Mutations in a minibinder against a Spiroplasma DUF4065 domain-containing protein

The binder covered a surface of helices and loops on this Spiroplasma protein, where aromatic side chains lay among polar and charged ones. The 78-residue starting design met it with its N-terminal loop and its first and third helices. All structures were modeled, and every effect on binding is a prediction drawn from them.

Target: MKCKGIKIEDFLYLLLDENYKIQKKLEINNEEIFGMTNLQIQKLMYFIEGLFMAKFNKKIIKEKYKAWTYGPVLEELYFLLRKNGKSYIEKDNLENFNEIKIHEIEKKFTNEELEFIERVFIYFSKYSAFELVSLSHIEGPWKETKNNEEINNDKMLYYFQEKLNQIEQLI

Starting design: QMPEDFFEELKELFKAEGPRLERLLRKMRADPDISPEDKEQVEYFLSMLKKVQSGEATEEEVINMFEALIEFLAKFLQ

Here is the predicted structure of the unmutated complex.
Amino acid sequence: MKCKGIKIEDFLYLLLDENYKIQKKLEINNEEIFGMTNLQIQKLMYFIEGLFMAKFNKKIIKEKYKAWTYGPVLEELYFLLRKNGKSYIEKDNLENFNEIKIHEIEKKFTNEELEFIERVFIYFSKYSAFELVSLSHIEGPWKETKNNEEINNDKMLYYFQEKLNQIEQLI
Amino acid sequence: QMPEDFFEELKELFKAEGPRLERLLRKMRADPDISPEDKEQVEYFLSMLKKVQSGEATEEEVINMFEALIEFLAKFLQ
């Protein structure tokens, strides 16, 4: 399967920008932008990657997700974000996060790909981290992978093709 | 695999995600179609969330709550 070759940090920046835009729309007074927890980020990346693979037959990042007790994670990213020390991760917590960087990342995608990522993000961002963990646990890819092993790309593709058929009208 | 300090990770998770989890559980409790069994489980989780957030829950209680909660929520997400 081909890969867009997006850096994990750039994928994170894209999601933080999506979260900011959506919360800015929903805030009446614009008083507060609510960040995302490390676990929430891990699950959203996983679901977006899997559905992106199903929709476009391409990966976003080259790395694979590991099967942990609380679901699929990018191990290196998990420990990087844990070092941050904050319960919530926001765009303002990151030194390199700016409009120029976001625009550079977005140029690596087609408009169709970006619209799809946004719609999937909106769909899954309504869930709590606990709900996202539950969803990852009842699904074949994580369930069929031994603890602390990498989740197989073909298992992800097979599962998320069926998932996309189920939810495409809802996103 | 669990991180080396799984109990500490779970405590941080319940702290950070606690408000959103509480809103979900209160919404489920208020659902007029909720079964008596599910309502009883929701009351249990609300009580335990309070106990975990106050620091009064034991390590075993926190781990058991997490496992039970994940299994319970899965019933509504299929």
């Amino acid at each position: 399967m081909k890969c867009k070759g997006i850096k994990i940090e750039d994928f994170l920046y894209l999601l933080l920008d999506e979260n900011y835009k959506i919360q800015k729309k929903l805030e009446i007074n614009n008083e507060e932008i609510f960040g995302m927890t490390n676990l929430q980020i891990q699950k959203l990346m996983y679901f977006i990657e899997g559905l992106f693979m199903a929709k476009f037959n391409k990966k976003i990042i080259k790395e694979k997700y590991k099967a942990w007790t609380y679901g699929p994670v990018l191990e290196e990213l998990y420990f990087l974000l844990r070092k941050n020390g904050k319960s919530y991760i926001e765009k303002d917590n990151l030194e390199n996060f700016n409009e120029i960087k976001i625009h550079e990342i977005e140029k690596k995608f087609t408009n169709e790909e970006l619209e799809f990522i946004e719609r999937v993000f909106i769909y899954f961002s309504k869930y709590s981290a606990f709900e996202l963990v539950s969803l990852s646990h009842i699904e074949g890819p994580w369930k069929e992978t031994k603890n602390n092993e990498e989740i197989n790309n073909d298992k992800m593709l097979y599962y998320f093709q069926e998932k996309l058929n189920q939810i495409e009208q809802l996103i | 695999q669990m991180p080396e300090d799984f109990f500490e990770e779970l405590k941080e998770l319940f702290k950070a995600e606690g408000p959103r989890l509480e809103r979900l559980l209160r919404k489920m409790r208020a659902d007029p179609d909720i079964s008596p069994e599910d309502k009883e489980q929701v009351e249990y989780f609300l009580s335990m969330l309070k106990k975990v957030q106050s620091g009064e829950a034991t390590e075993e209680e926190v781990i058991n709550m997490f496992e039970a909660l994940i299994e319970f929520l899965a019933k509504f997400l299929q």

Each design was made from, and compared with, the best one so far, called the template. Mutations always refer to the binder.

1. Gln1→Gly and Met2→Glu altered the N-terminus, where Gln1 had hydrogen-bonded to target Asn147 and Asn148 and Met2 had rested on target Thr69. Predicted affinity was higher, and this design became the template. Gly1's backbone bonded to target Glu75, while Glu2 lay against target Trp68 and hydrogen-bonded to Thr69, Asn147 and Asn148. A carboxylate probably suited these polar loops better than methionine, although neither mutation was tested alone.

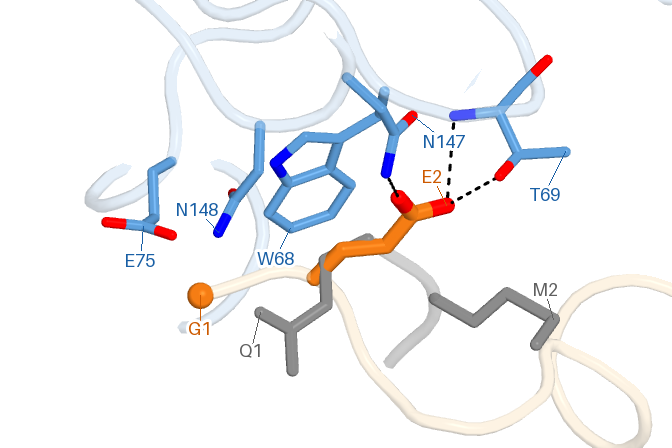
Gln1→Gly and Met2→Glu by target Trp68, Thr69, Glu75, Asn147 and Asn148, with old side chains gray, new ones orange and target residues blue. In every panel, a dashed line is a polar contact in that particular model; the discussion ignores those that don't recur across predictions.

2. Glu9→Val and Arg20→Ile replaced two charges in helix 1. Glu9 had paired with target Arg82 and hydrogen-bonded to Tyr78; Arg20 had bonded to the backbone of target Ser125, Lys126 and Tyr127. The design scored below the template in the prediction. Val9 touched target Tyr70 and Ile20 only grazed Ser128, so the loss of polar bonds at either site may have been responsible.

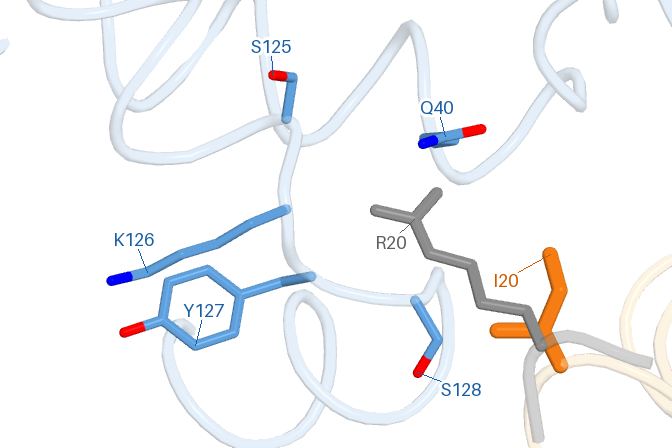
Arg20→Ile near target Gln40 and Ser125 to Ser128.

3. Glu2→Tyr was combined with Leu13→Ala. Glu2 had held the target's Thr69 and Asn147 loops, and Leu13 had contacted target Thr37, Ala129 and Phe130. This was expected to be a weaker binder. Tyr2 only leaned on Thr69, and Ala13 touched target Leu39 instead. Both the missing hydrogen bonds and the reduced cover over Phe130 plausibly contributed.

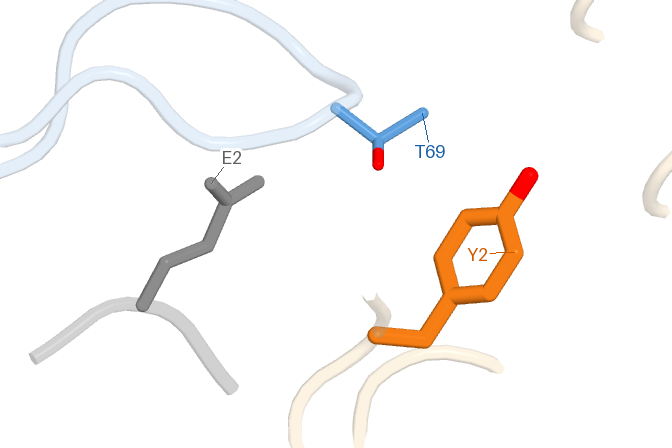
Glu2→Tyr beside target Thr69.

4. Leu24→Ser and Ile70→His changed residues that had lain against target Glu131 and Val133, respectively. Predicted affinity was much lower. Ser24 hydrogen-bonded to Glu131, and His70 to target Ser134 and His137. These bonds apparently did not repay the loss of nonpolar packing, though the cost could not be assigned to either mutation.

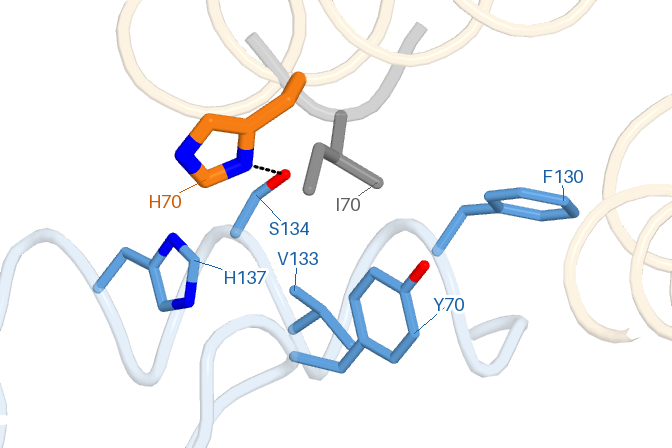
Ile70→His among target Tyr70, Phe130, Val133, Ser134 and His137.

5. Leu21→Trp enlarged a helix 1 residue that sat on target Phe130. The design came out far behind in the prediction. Trp21 reached target Ser128 and Glu131 as well, but binder Arg20 lost its bond to target Ser125. The indole may have been too bulky for this spot.

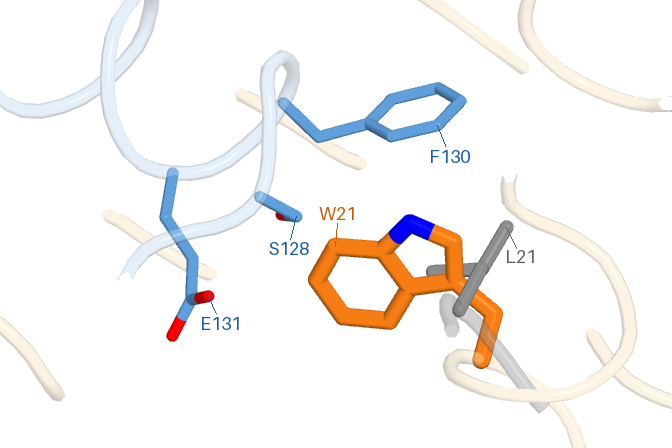
Leu21→Trp beside target Ser128, Phe130 and Glu131.

6. Leu73→Phe introduced a ring in helix 3, where leucine had also contacted target Phe130. A weaker binder was predicted. Phe73 touched both Phe130 and target Glu131, while binder Phe6, some distance away, lost target Trp68 and Tyr78. The larger side chain may have shifted how the binder sat.

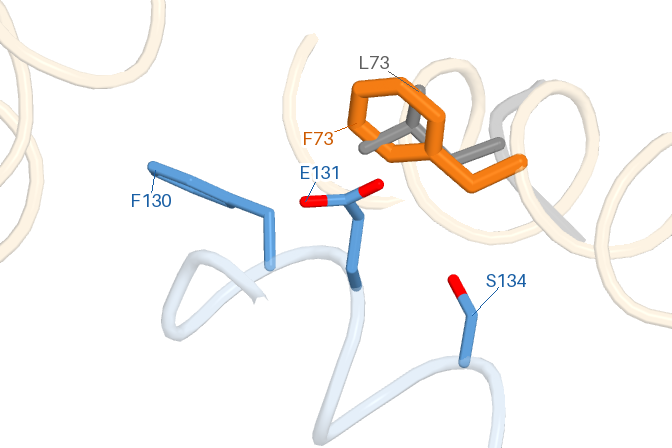
Leu73→Phe near target Phe130, Glu131 and Ser134.

7. Glu12→His replaced a helix 1 residue hydrogen-bonded to target Ser87. Predicted affinity was lower. His12 gave up that bond and rested against target Arg82, a positively charged neighbor that probably favored glutamate.

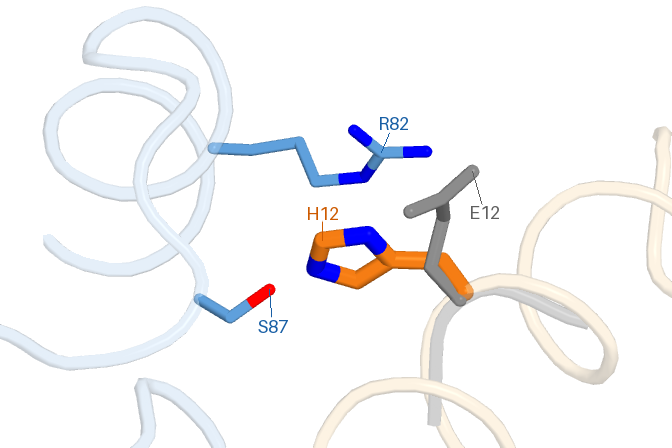
Glu12→His near target Arg82 and Ser87.

8. Pro3→Leu changed a loop residue nestled against target Trp68, Phe79 and Arg82. The design scored far below the template in the prediction. Leu3 found no stable partner, and binder Glu2 lost contacts with target Trp68 and Thr69. Proline's rigid ring likely both fitted the aromatic surface and held the N-terminus in position.

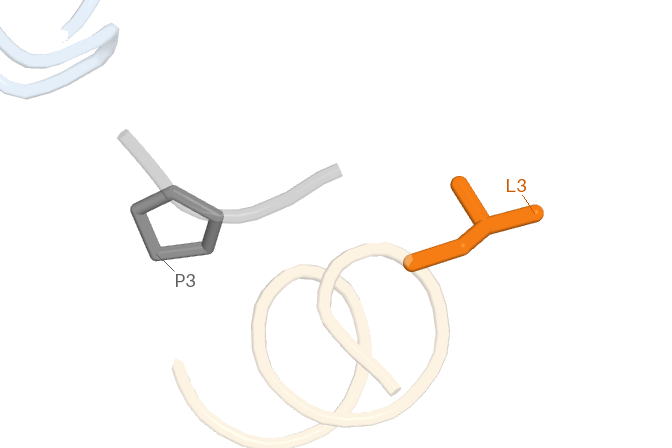
Pro3→Leu, with no target residue close enough to be drawn.

9. Phe6→Pro was paired with Arg20→Ile. Phe6 had touched target Trp68, Tyr70 and Tyr78, and Arg20 had bonded to the target backbone from Ser125 to Tyr127. Predicted affinity was about unchanged, and the template was kept. Pro6 retained only Tyr70 and Ile20 made glancing contacts, while binder Glu17 gained hydrogen bonds to target Thr37 and Ala129. These may have compensated, and Arg20's bonds did not appear indispensable.

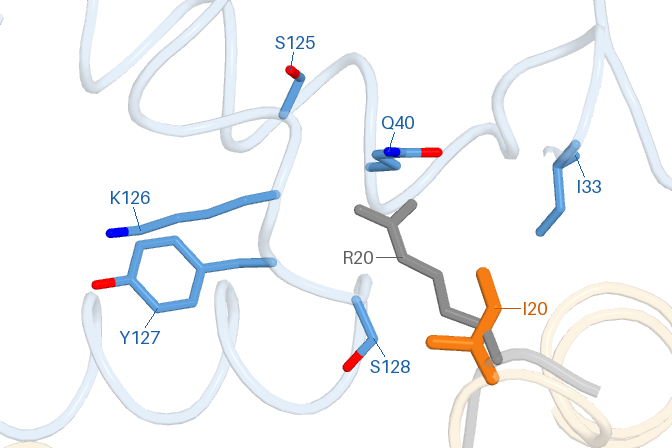
Arg20→Ile near target Ile33, Gln40 and Ser125 to Ser128.

10. Gln78→Ile altered the binder's last residue, which had only brushed target Ile138. The design came out level in the prediction and was not carried forward. Isoleucine made equally slight contact, suggesting that this position was too peripheral to matter much.

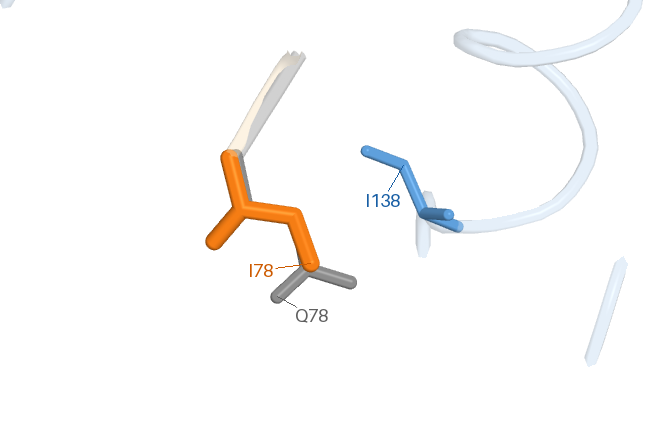
Gln78→Ile near target Ile138.

11. Phe6→His changed the ring lying against target Trp68, Tyr70 and Tyr78. The design was expected to be a stronger binder and became the template. His6 kept Trp68 and Tyr70, binder Leu13 gained target Leu39, and the salt bridge to target Arg82 passed from binder Glu9 to Glu12. A smaller, more polar ring may have let helix 1 settle better, but the contacts did not clearly explain the gain.

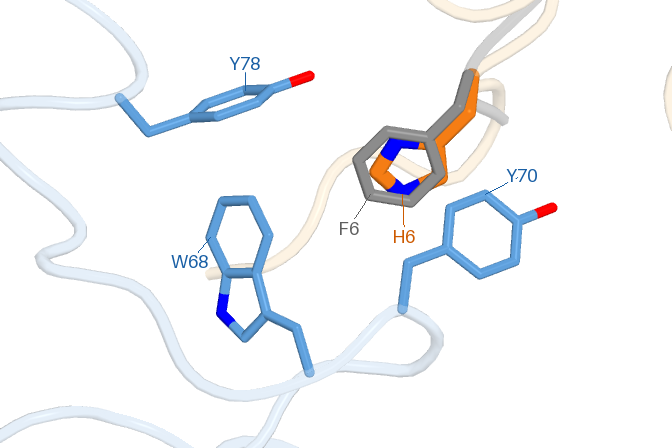
Phe6→His among target Trp68, Tyr70 and Tyr78.

12. Glu2→Arg and Glu9→Leu replaced two glutamates, the first hydrogen-bonded to target Thr69, Asn147 and Asn148, the second to target Tyr78. Predicted affinity was far lower. Arg2 barely reached target Glu75 and Phe79, Leu9 lay on Tyr70 and Tyr78, and binder Gly1, Pro3 and His6 all lost contacts. A loosened N-terminus was the likely cause, though the lost Tyr78 bond may have added to it.

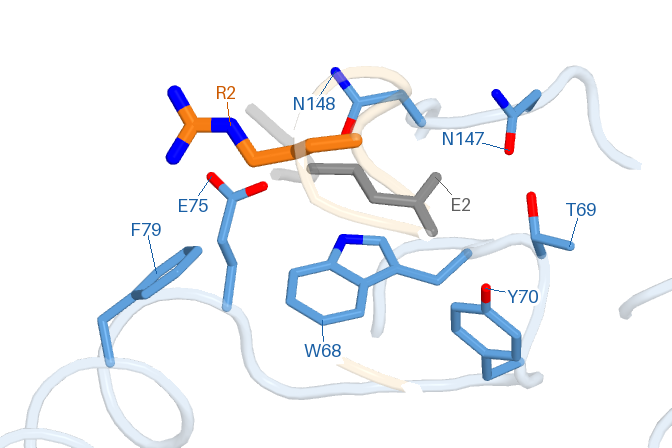
Glu2→Arg near target Trp68, Thr69, Tyr70, Glu75, Phe79, Asn147 and Asn148.

13. Phe66→Met altered a helix 3 residue spanning target Tyr70, Phe130 and Val133. The prediction showed little difference, so the template stayed. Met66 kept both aromatic partners, and its flexible nonpolar chain seemed an adequate substitute for the ring.

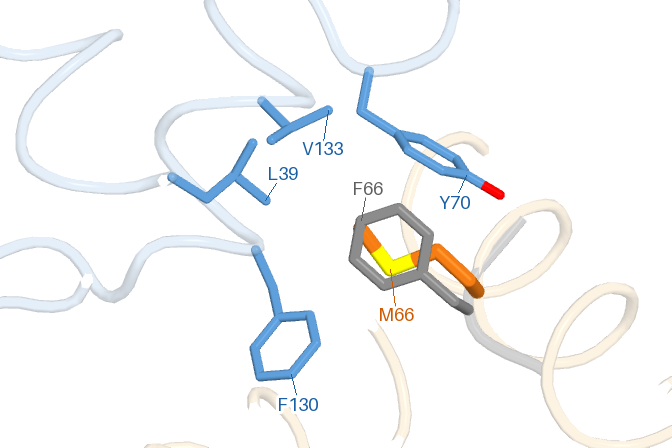
Phe66→Met near target Leu39, Tyr70, Phe130 and Val133.

14. Glu2→Thr came with Leu10→Phe. Glu2 had bridged the target's Thr69 and Asn147 loops, and Leu10 had touched target Tyr70. This design fell behind in the prediction. Phe10 still met Tyr70, but Thr2 had no lasting contact, and binder Gly1 and Pro3 lost partners. Threonine was probably too short to stand in for glutamate, although an effect of Phe10 could not be excluded.

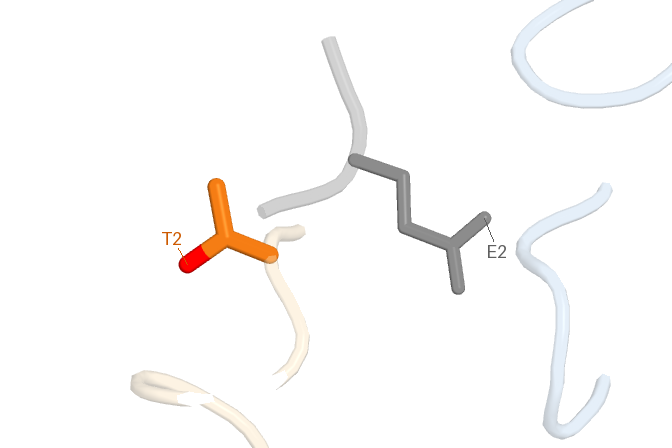
Glu2→Thr, with no target residue near enough to be shown.

15. Leu73→Ile reshaped a side chain resting on target Phe130 and Glu131. Predicted affinity was similar, and the template was retained. Ile73 kept both contacts and added target Ser134, consistent with a site that accepted aliphatic residues of this size.

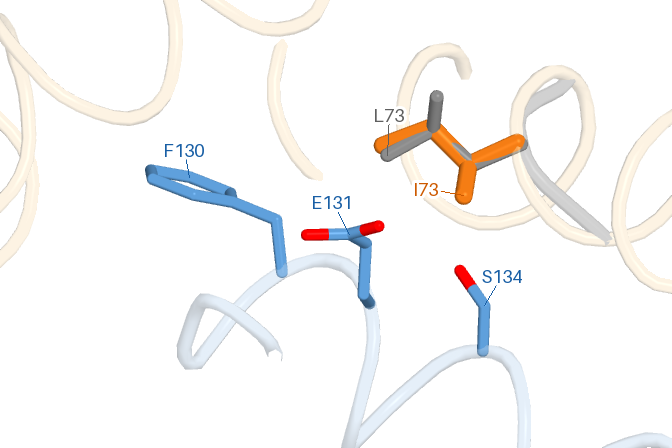
Leu73→Ile beside target Phe130, Glu131 and Ser134.

16. Leu13→Ile and Leu73→Trp changed two residues on target Phe130; Leu13 had also touched target Thr37 and Leu39, and Leu73 target Glu131. The design was expected to bind more weakly. Ile13 lost Thr37, and although Trp73 kept its partners, binder Leu24 and Leu77 lost target Glu131 and Tyr127, respectively. Crowding by the ring would fit the Phe73 result, but Ile13 may have shared the cost.

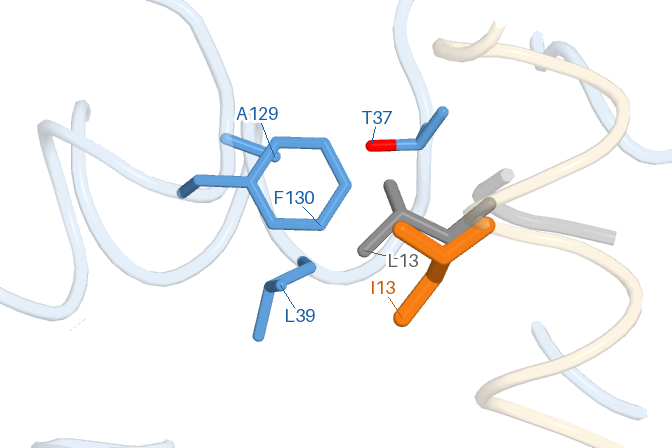
Leu13→Ile near target Thr37, Leu39, Ala129 and Phe130.

The best design overall was design 11, carrying Gln1→Gly, Met2→Glu and Phe6→His. It scored far above the starting design in the prediction, and its interface was modeled with confidence.

Final design: GEPEDHFEELKELFKAEGPRLERLLRKMRADPDISPEDKEQVEYFLSMLKKVQSGEATEEEVINMFEALIEFLAKFLQ

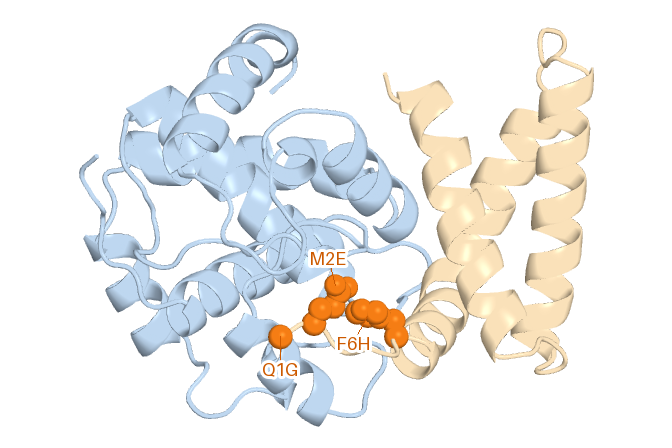
The final complex, with the target pale blue, the binder pale orange and side chains that differ from the start as orange spheres.

The predictions favored a binder that held two regions of this target. At the loops around target Trp68 and Asn147, they favored binder Gly1 and a hydrogen-bonding Glu2, followed by a rigid Pro3 and by histidine over phenylalanine at position 6. Every design that replaced Glu2 fell behind, though each carried a second mutation. Nearby, glutamates at binder positions 9 and 12 suited target Tyr78 and Arg82.

Around target Phe130, the predictions favored nonpolar side chains of moderate size: leucine at binder positions 13 and 21, leucine or isoleucine at 73, and phenylalanine or methionine at 66. Binder position 78 appeared tolerant. The changes they disfavored included leucine in place of Pro3, large rings at 21 or 73, and polar replacements of Leu24 and Ile70 together, even when these added contacts or hydrogen bonds.